# Reshaping a nanobody against a DUF2808 protein

The target is a DUF2808 domain-containing protein from Cyanobacteriota, and the binder is a nanobody.

Target sequence: MSRVSLLPMRRTLGWSIAACLLVTTVFAPSAAADTRKTFCHLNVKTPVLKKTQNSAKCQFSQFQGNAYVVMYPASRSPLEFQFPVAQQGLTYQRANYEEGVKFTTPFLTLKVFWADPGTDRKF

Starting nanobody: QLQLVESGGGLVQAGGSMRLSCAASRNINNYAMGWHRQAPGKQRELVAKISSGGTDYADSVKGRFTISRDNTKNTVYLQMNSLKVEDTAVYYCAALDLKTYQAYWGQGTQVTVSS

Folding the sequences together gives this model.
Amino acid sequence: MSRVSLLPMRRTLGWSIAACLLVTTVFAPSAAADTRKTFCHLNVKTPVLKKTQNSAKCQFSQFQGNAYVVMYPASRSPLEFQFPVAQQGLTYQRANYEEGVKFTTPFLTLKVFWADPGTDRKF
Amino acid sequence: QLQLVESGGGLVQAGGSMRLSCAASRNINNYAMGWHRQAPGKQRELVAKISSGGTDYADSVKGRFTISRDNTKNTVYLQMNSLKVEDTAVYYCAALDLKTYQAYWGQGTQVTVSS
Repeated sequence: MSRVSLLPMRRTLGWSIAACLLVTTVFAPSAAADTRKTFCHLNVKTPVLKKTQNSAKCQFSQFQGNAYVVMYPASRSPLEFQFPVAQQGLTYQRANYEEGVKFTTPFLTLKVFWADPGTDRKF
Repeated sequence: QLQLVESGGGLVQAGGSMRLSCAASRNINNYAMGWHRQAPGKQRELVAKISSGGTDYADSVKGRFTISRDNTKNTVYLQMNSLKVEDTAVYYCAALDLKTYQAYWGQGTQVTVSS
């Protein structure tokens, strides 16, 4: 129920006109079709904190190249990350592997594994 | 939503100095702040970062650049001395919310260093 508000329809084509046309979608269950249950490893890099934040179950969704990750750490609220395709190579880098995908920003590295990696990190 | 606005860029001769400012739309105490740059045809790279516990710099700018912040003005600065042609880039302010790990970016300011 709380995820019904997530609407992935996004374009810049004829910007103002395309945005108006997209408002008519009532319910977009196909956006959930690209959603996977995955396993995430988050490493936050700040001058103060060098700690790896968490390994936790996460949800990976993708629509038209835009990637979305929701981590579910124990004993805290979910962490949400967006990696819009328009920002790839600008504000983050994406590397794809057989075992998952890695997102790197100047402040953090988020690894998404398709299967539970345990303690064995392939990338 | 946190908004970041860079200013202070422009044209400067090699060996010169320039100060960039990044004004944040709210208090920045709980954010890690940073400056990044992107030269034509290159990937965006970290220049300097600052949080409540310290600073860090890219090797290429150590000793020449200084990041600082004024929390009462919600502003982060990048003092750039001994500028080189290789420092020519669009400079972006960035912030990381230390509670949620959401990142925010400014629109960038052009710095051009002429020989």

Numbering runs sequentially along each chain, not by an antibody scheme. The target site combines strand residues, including L42, V44, T46, L79, F81, T105 and L108, with loop residues such as P47, V48, P106 and F107. Much of it is hydrophobic.

In the starting nanobody, CDR1 and CDR2 meet the target around T46 and P47. CDR3 covers target F107 and extends toward L79 and F81, while the framework reaches target L90, T91, Q93 and P106.

All structures and binding changes here are computed predictions, not experimental observations. Each mutant is made from, and compared with, the best design so far.

## I to D at position 50

Changing I to D at position 50, in CDR2, gives a predicted loss. The isoleucine only grazes target P47, and the mutant cannot be placed reliably on the target. So slight a contact explains little; perhaps the isoleucine supports the nanobody's own fold in a way a charged residue cannot.

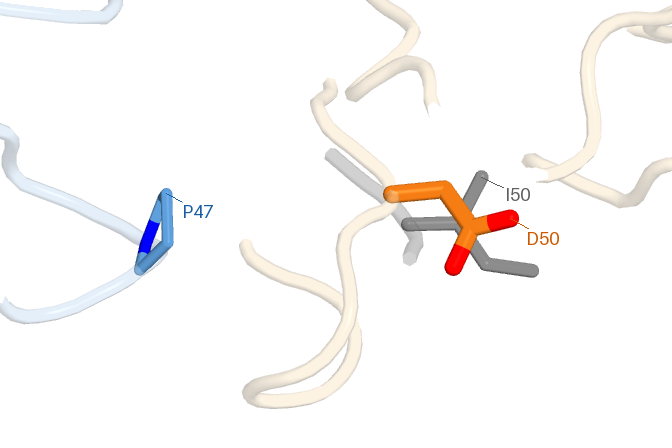
I to D at position 50 beside target P47, with the old side chain gray, the new one orange and the target blue. The close-ups each come from a single predicted structure, whose polar contacts are dashed; the text counts only contacts that most of the models share.

## S to T at position 52 and Y to F at position 101

With S to T at position 52 and Y to F at position 101, the nanobody is predicted to bind worse. Beforehand, S52 in CDR2 brushes target V48, and Y101 in CDR3 rests against target L42, V44, L79 and F81. The mutant has no dependable binding geometry, and this pair alone cannot assign blame.

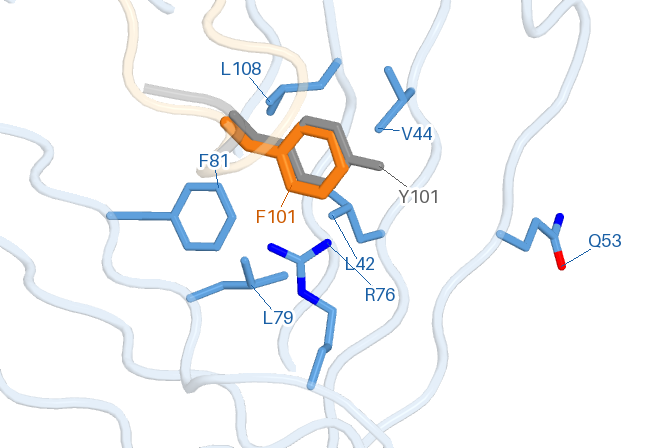
Y to F at position 101, with target residues including L42, V44, L79 and F81.

## Y to F at position 101

Making Y to F at position 101 alone also lowers predicted affinity, again leaving the placement uncertain. Phenylalanine keeps the ring that meets the hydrophobic patch and lacks only the hydroxyl. That group may matter here, although the starting contacts show no hydrogen bond for it.

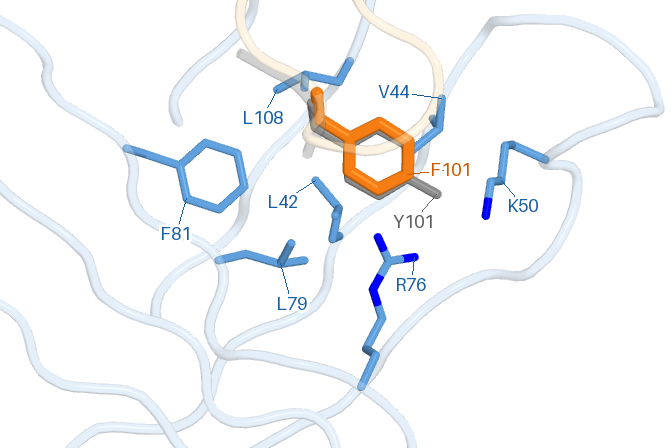
Y to F at position 101 amid target L42, V44, L79, F81 and L108.

## Y to L at position 101

The mutation Y to L at position 101 brings a predicted loss, with no trustworthy complex to inspect. Leucine is hydrophobic but smaller, so it may cover less of the patch that tyrosine spans. The starting nanobody remains the best design so far.

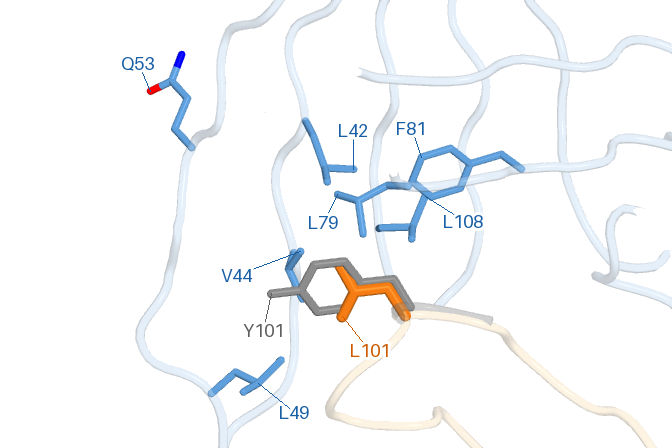
Y to L at position 101, shown with target L42, V44, L79 and F81.

## S to K at position 52 and A to V at position 94

Combining S to K at position 52 with A to V at position 94 yields a predicted gain. The lysine, like the serine, only skims target V48. In CDR3, alanine contacts target F107, whereas valine reaches P106 too. Elsewhere, binder Q43 loses its hydrogen bond to target Q93.

Valine's extra methyl groups plausibly fill space beside the two rings, though neither mutation is tested alone. Both are carried forward.

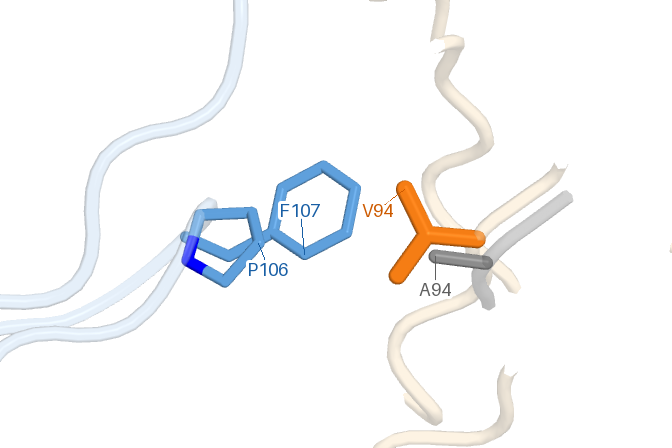
A to V at position 94 next to target P106 and F107.

## K to H at position 49 and Y to T at position 101

After K to H at position 49 and Y to T at position 101, predicted affinity falls sharply. In the best design so far, K49 in CDR2 lies against target P47 and F107, and binder Y101 covers its hydrophobic patch. The mutant's placement is unreliable. Shortening both side chains may weaken two parts of the interface at once.

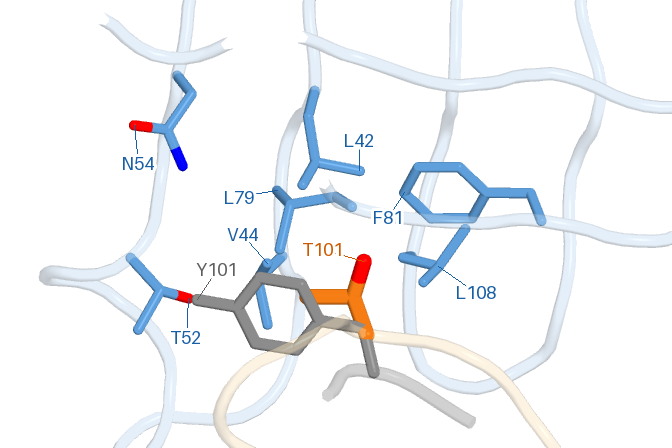
Y to T at position 101, with target L42, V44, L79 and F81 among the residues drawn.

## Y to L at position 101, alongside K52 and V94

On this newer background, Y to L at position 101 is again predicted to bind worse. Leucine keeps target L79 and F81 and adds L108, but gives up L42 and V44. Binder K49 and D56 also lose touch with target P47. The smaller side chain apparently cannot span the whole patch.

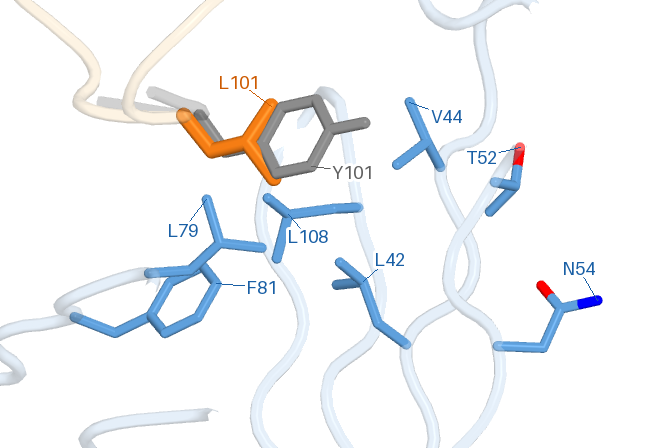
Y to L at position 101 near target L42, V44, L79, F81 and L108.

## K to V at position 49

Changing K to V at position 49 lowers predicted affinity. Lysine's long chain reaches target P47 and F107, while valine manages only a glancing contact with F107. The nanobody shifts: its L98 meets target L49, and its A32 leaves target F107. Reach seems to matter more here than simply being hydrophobic.

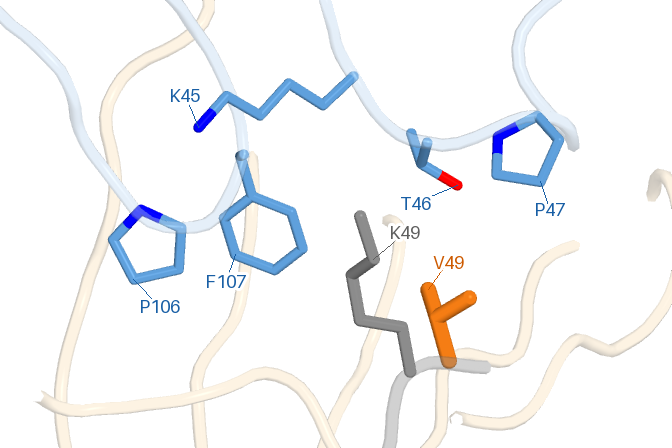
K to V at position 49, with target K45, T46, P47, P106 and F107.

## S to D at position 51 and Y to L at position 101

Together, S to D at position 51 and Y to L at position 101 produce a large predicted gain. The CDR2 serine sits loosely by target T46, P47 and V48. Aspartate settles against P47 and V48 and hydrogen-bonds to T46 and the V48 backbone. Binder L101 contacts target V44 and L79.

Nearby, binder K49 gains a hydrogen bond to the target K45 backbone, and binder A32 and K52 close onto target T46 and V48, respectively, although binder D56 leaves target P47.

Since the leucine alone gives a predicted loss on the same background, the credit points to aspartate. Its carboxylate is well suited to accepting bonds from a hydroxyl and a backbone NH. Both mutations are kept.

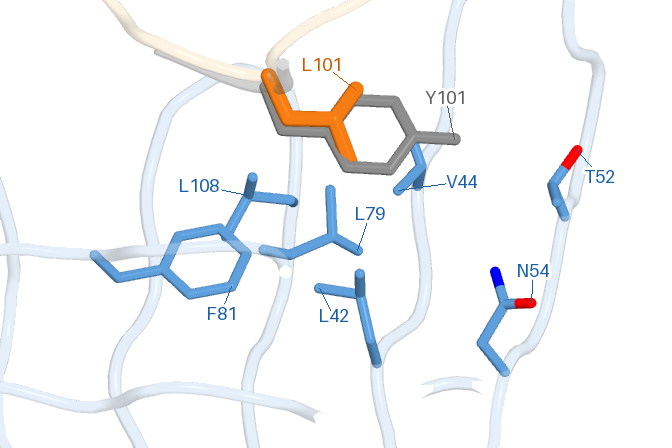
Y to L at position 101, viewed with target L42, V44, L79 and F81.

## A to E at position 103

With A to E at position 103, in CDR3, predicted affinity rises. Alanine makes no consistent contact. Glutamate lies along target T105, F107 and L108 and hydrogen-bonds to T105 and the F107 backbone, while binder L96 gains contact with target L108.

As at position 51, a carboxylate finds a threonine and a backbone partner beside hydrophobic side chains, which probably explains the benefit. This mutant becomes the best design so far.

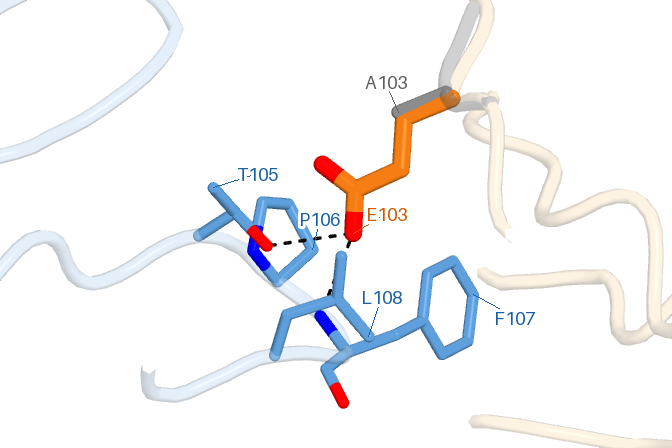
A to E at position 103 beside target T105, P106, F107 and L108.

## G to V at position 53 and E to L at position 103

The mutant with G to V at position 53 and E to L at position 103 is predicted to bind far worse. In CDR2, valine sits against target V48, which glycine only brushes. Leucine touches target T105, P106 and F107 but cannot make glutamate's hydrogen bonds. Binder K49 also loses a bond to the target P106 backbone, and binder K52 leaves target V48. Lost polar contacts are a likely cause, though replacing a flexible glycine may contribute.

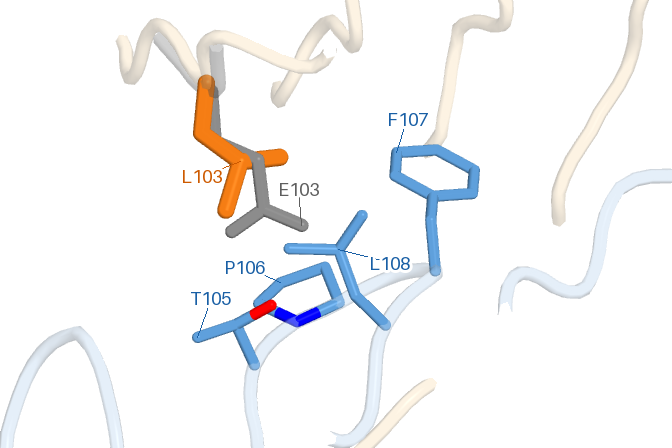
E to L at position 103, with target T105 through L108.

## V to A at position 94 and E to R at position 103

Pairing V to A at position 94 with E to R at position 103 causes a large predicted loss, and no convincing complex emerges. Alanine removes bulk that meets target P106 and F107. Arginine puts a long, positive hydrogen-bond donor where glutamate acts as an acceptor. Either change could hurt.

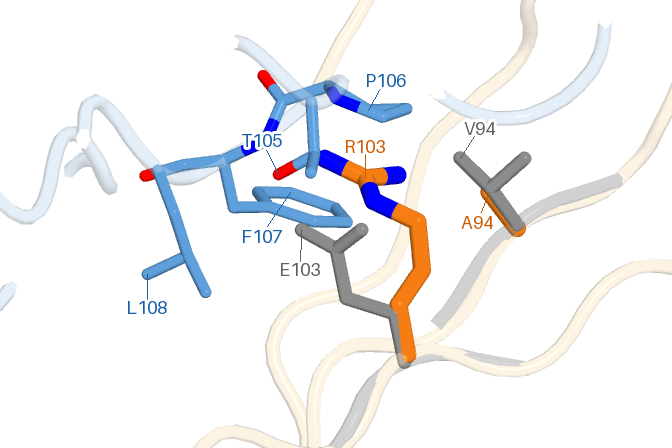
E to R at position 103 and V to A at position 94, laid onto the earlier design's pose beside target T105 through L108.

## A to P at position 32

The mutation A to P at position 32, in CDR1, leaves predicted affinity about the same. Both residues contact target T46 and F107. Binder D56 regains target P47, while binder K52 and L98 lose target V48 and binder L96 loses target L108. The compact ring seems tolerated without offering an advantage, so alanine stays.

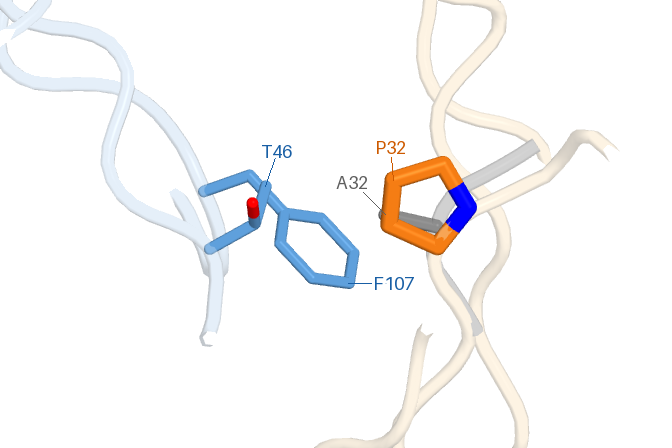
A to P at position 32 next to target T46 and F107.

## E to F at position 103

With E to F at position 103, predicted affinity falls steeply. Phenylalanine touches only target T105, giving up glutamate's hydrogen bonds and its contacts with F107 and L108. Binder L96 loses target L108 as well. This single mutation isolates the position and suggests that hydrophobic bulk cannot replace a well-placed carboxylate, even beside a target aromatic ring.

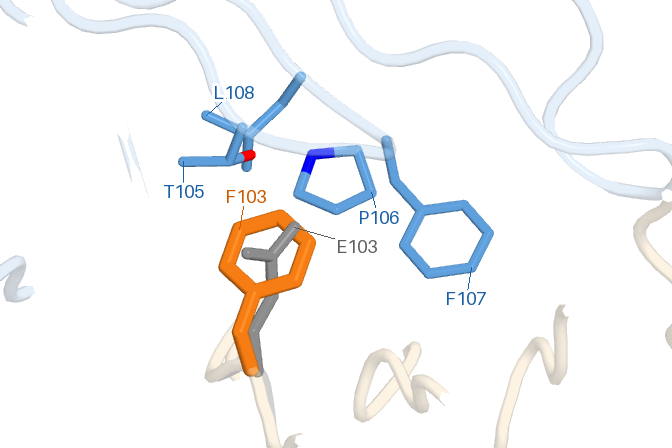
E to F at position 103 alongside target T105, P106, F107 and L108.

## K to R at position 99

Swapping K to R at position 99, in CDR3, makes little predicted difference. Either residue hydrogen-bonds to target R76 through its own backbone, which probably explains why this exchange of positive side chains goes unnoticed. Lysine is retained.

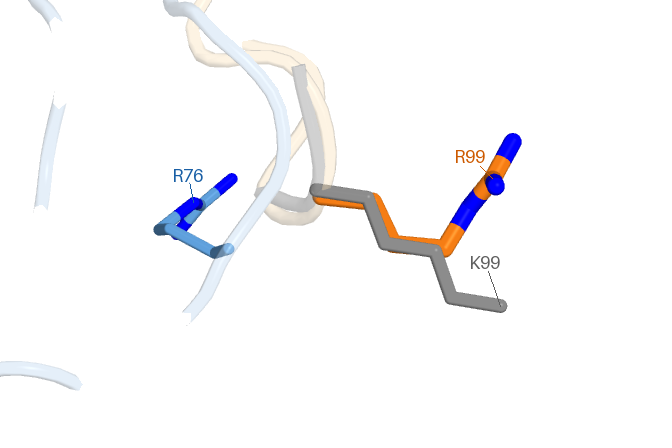
K to R at position 99 with target R76.

## A to L at position 32 and V to A at position 94

Making A to L at position 32 and V to A at position 94 leads to a large predicted loss. Leucine reaches the same target residues as alanine, T46 and F107, while position 94 loses target P106. Binder K49 loses its hold on the target P106 backbone and F107, and binder K52 parts from target V48. Crowding at 32, a gap at 94, or both may be responsible.

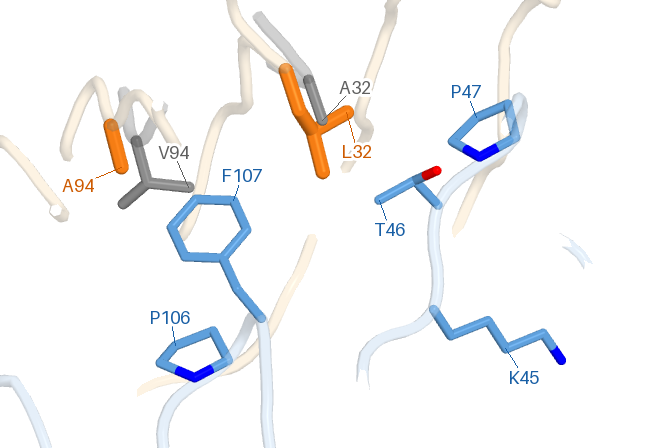
A to L at position 32 and V to A at position 94, with target K45, T46, P47, P106 and F107.

## G to F at position 34 and L to F at position 96

With G to F at position 34 and L to F at position 96, the nanobody is predicted to bind much worse. The CDR1 glycine scarcely meets target F107, whereas its replacement contacts V48 and F107. In CDR3, position 96 keeps target F107 but trades L108 for T46.

The binder moves, pulling its A32 from target T46 and F107 toward V48 and breaking its K49 bond to the target K45 backbone. The added rings probably overfill this space.

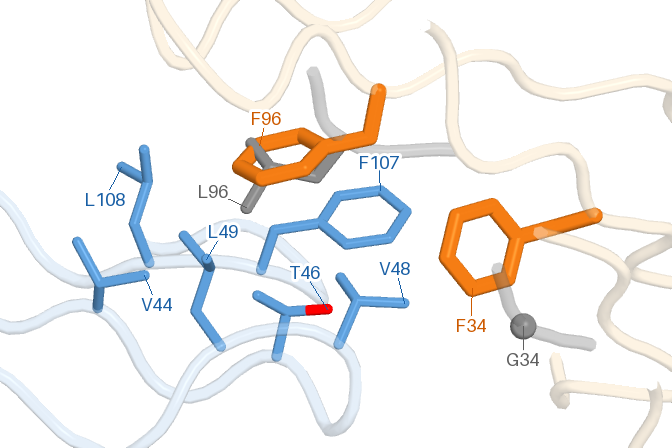
L to F at position 96 and G to F at position 34, with target residues including T46, V48, F107 and L108.

## The resulting design

The best design overall carries S to D at position 51, S to K at position 52, A to V at position 94, Y to L at position 101 and A to E at position 103. It is predicted to bind far better than the start, and its interface is modelled with confidence.

Final nanobody: QLQLVESGGGLVQAGGSMRLSCAASRNINNYAMGWHRQAPGKQRELVAKIDKGGTDYADSVKGRFTISRDNTKNTVYLQMNSLKVEDTAVYYCVALDLKTLQEYWGQGTQVTVSS

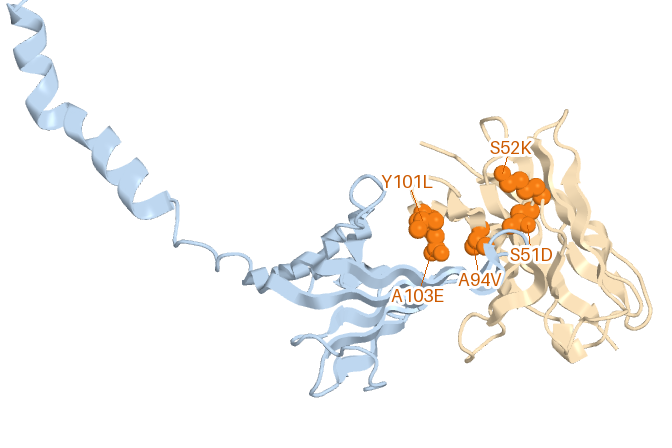
The whole final complex, with the target pale blue, the binder pale orange and side chains that differ from the start as orange spheres.

## What this target wants from a binder

The predictions favor acidic side chains at binder positions 51 and 103. D51 bonds to target T46 and the V48 backbone, and E103 to target T105 and the F107 backbone. Neither relies on a positively charged partner, so look for available hydrogen-bond donors even on a hydrophobic surface.

Around target P106 and F107, the predictions favor modest nonpolar side chains: alanine or proline at binder position 32, valine at 94 and leucine at 96, though the evidence for the last two comes from paired mutations. Position 49 suits a long lysine that bridges the target's P47 and F107 loops.

Binder position 101 covers the patch around target L79 and F81. Tyrosine is predicted to beat phenylalanine and leucine wherever they are compared directly, so the final leucine may be only a passenger. Binder H36, Q43, R44, Q102, W105 and the K99 backbone supply further contacts.

The predictions argue against hydrophobic replacements at 103, valine at 49 and aspartate at 50. Less directly, they also disfavor arginine at 103 and extra bulk at 32, 34 and 96.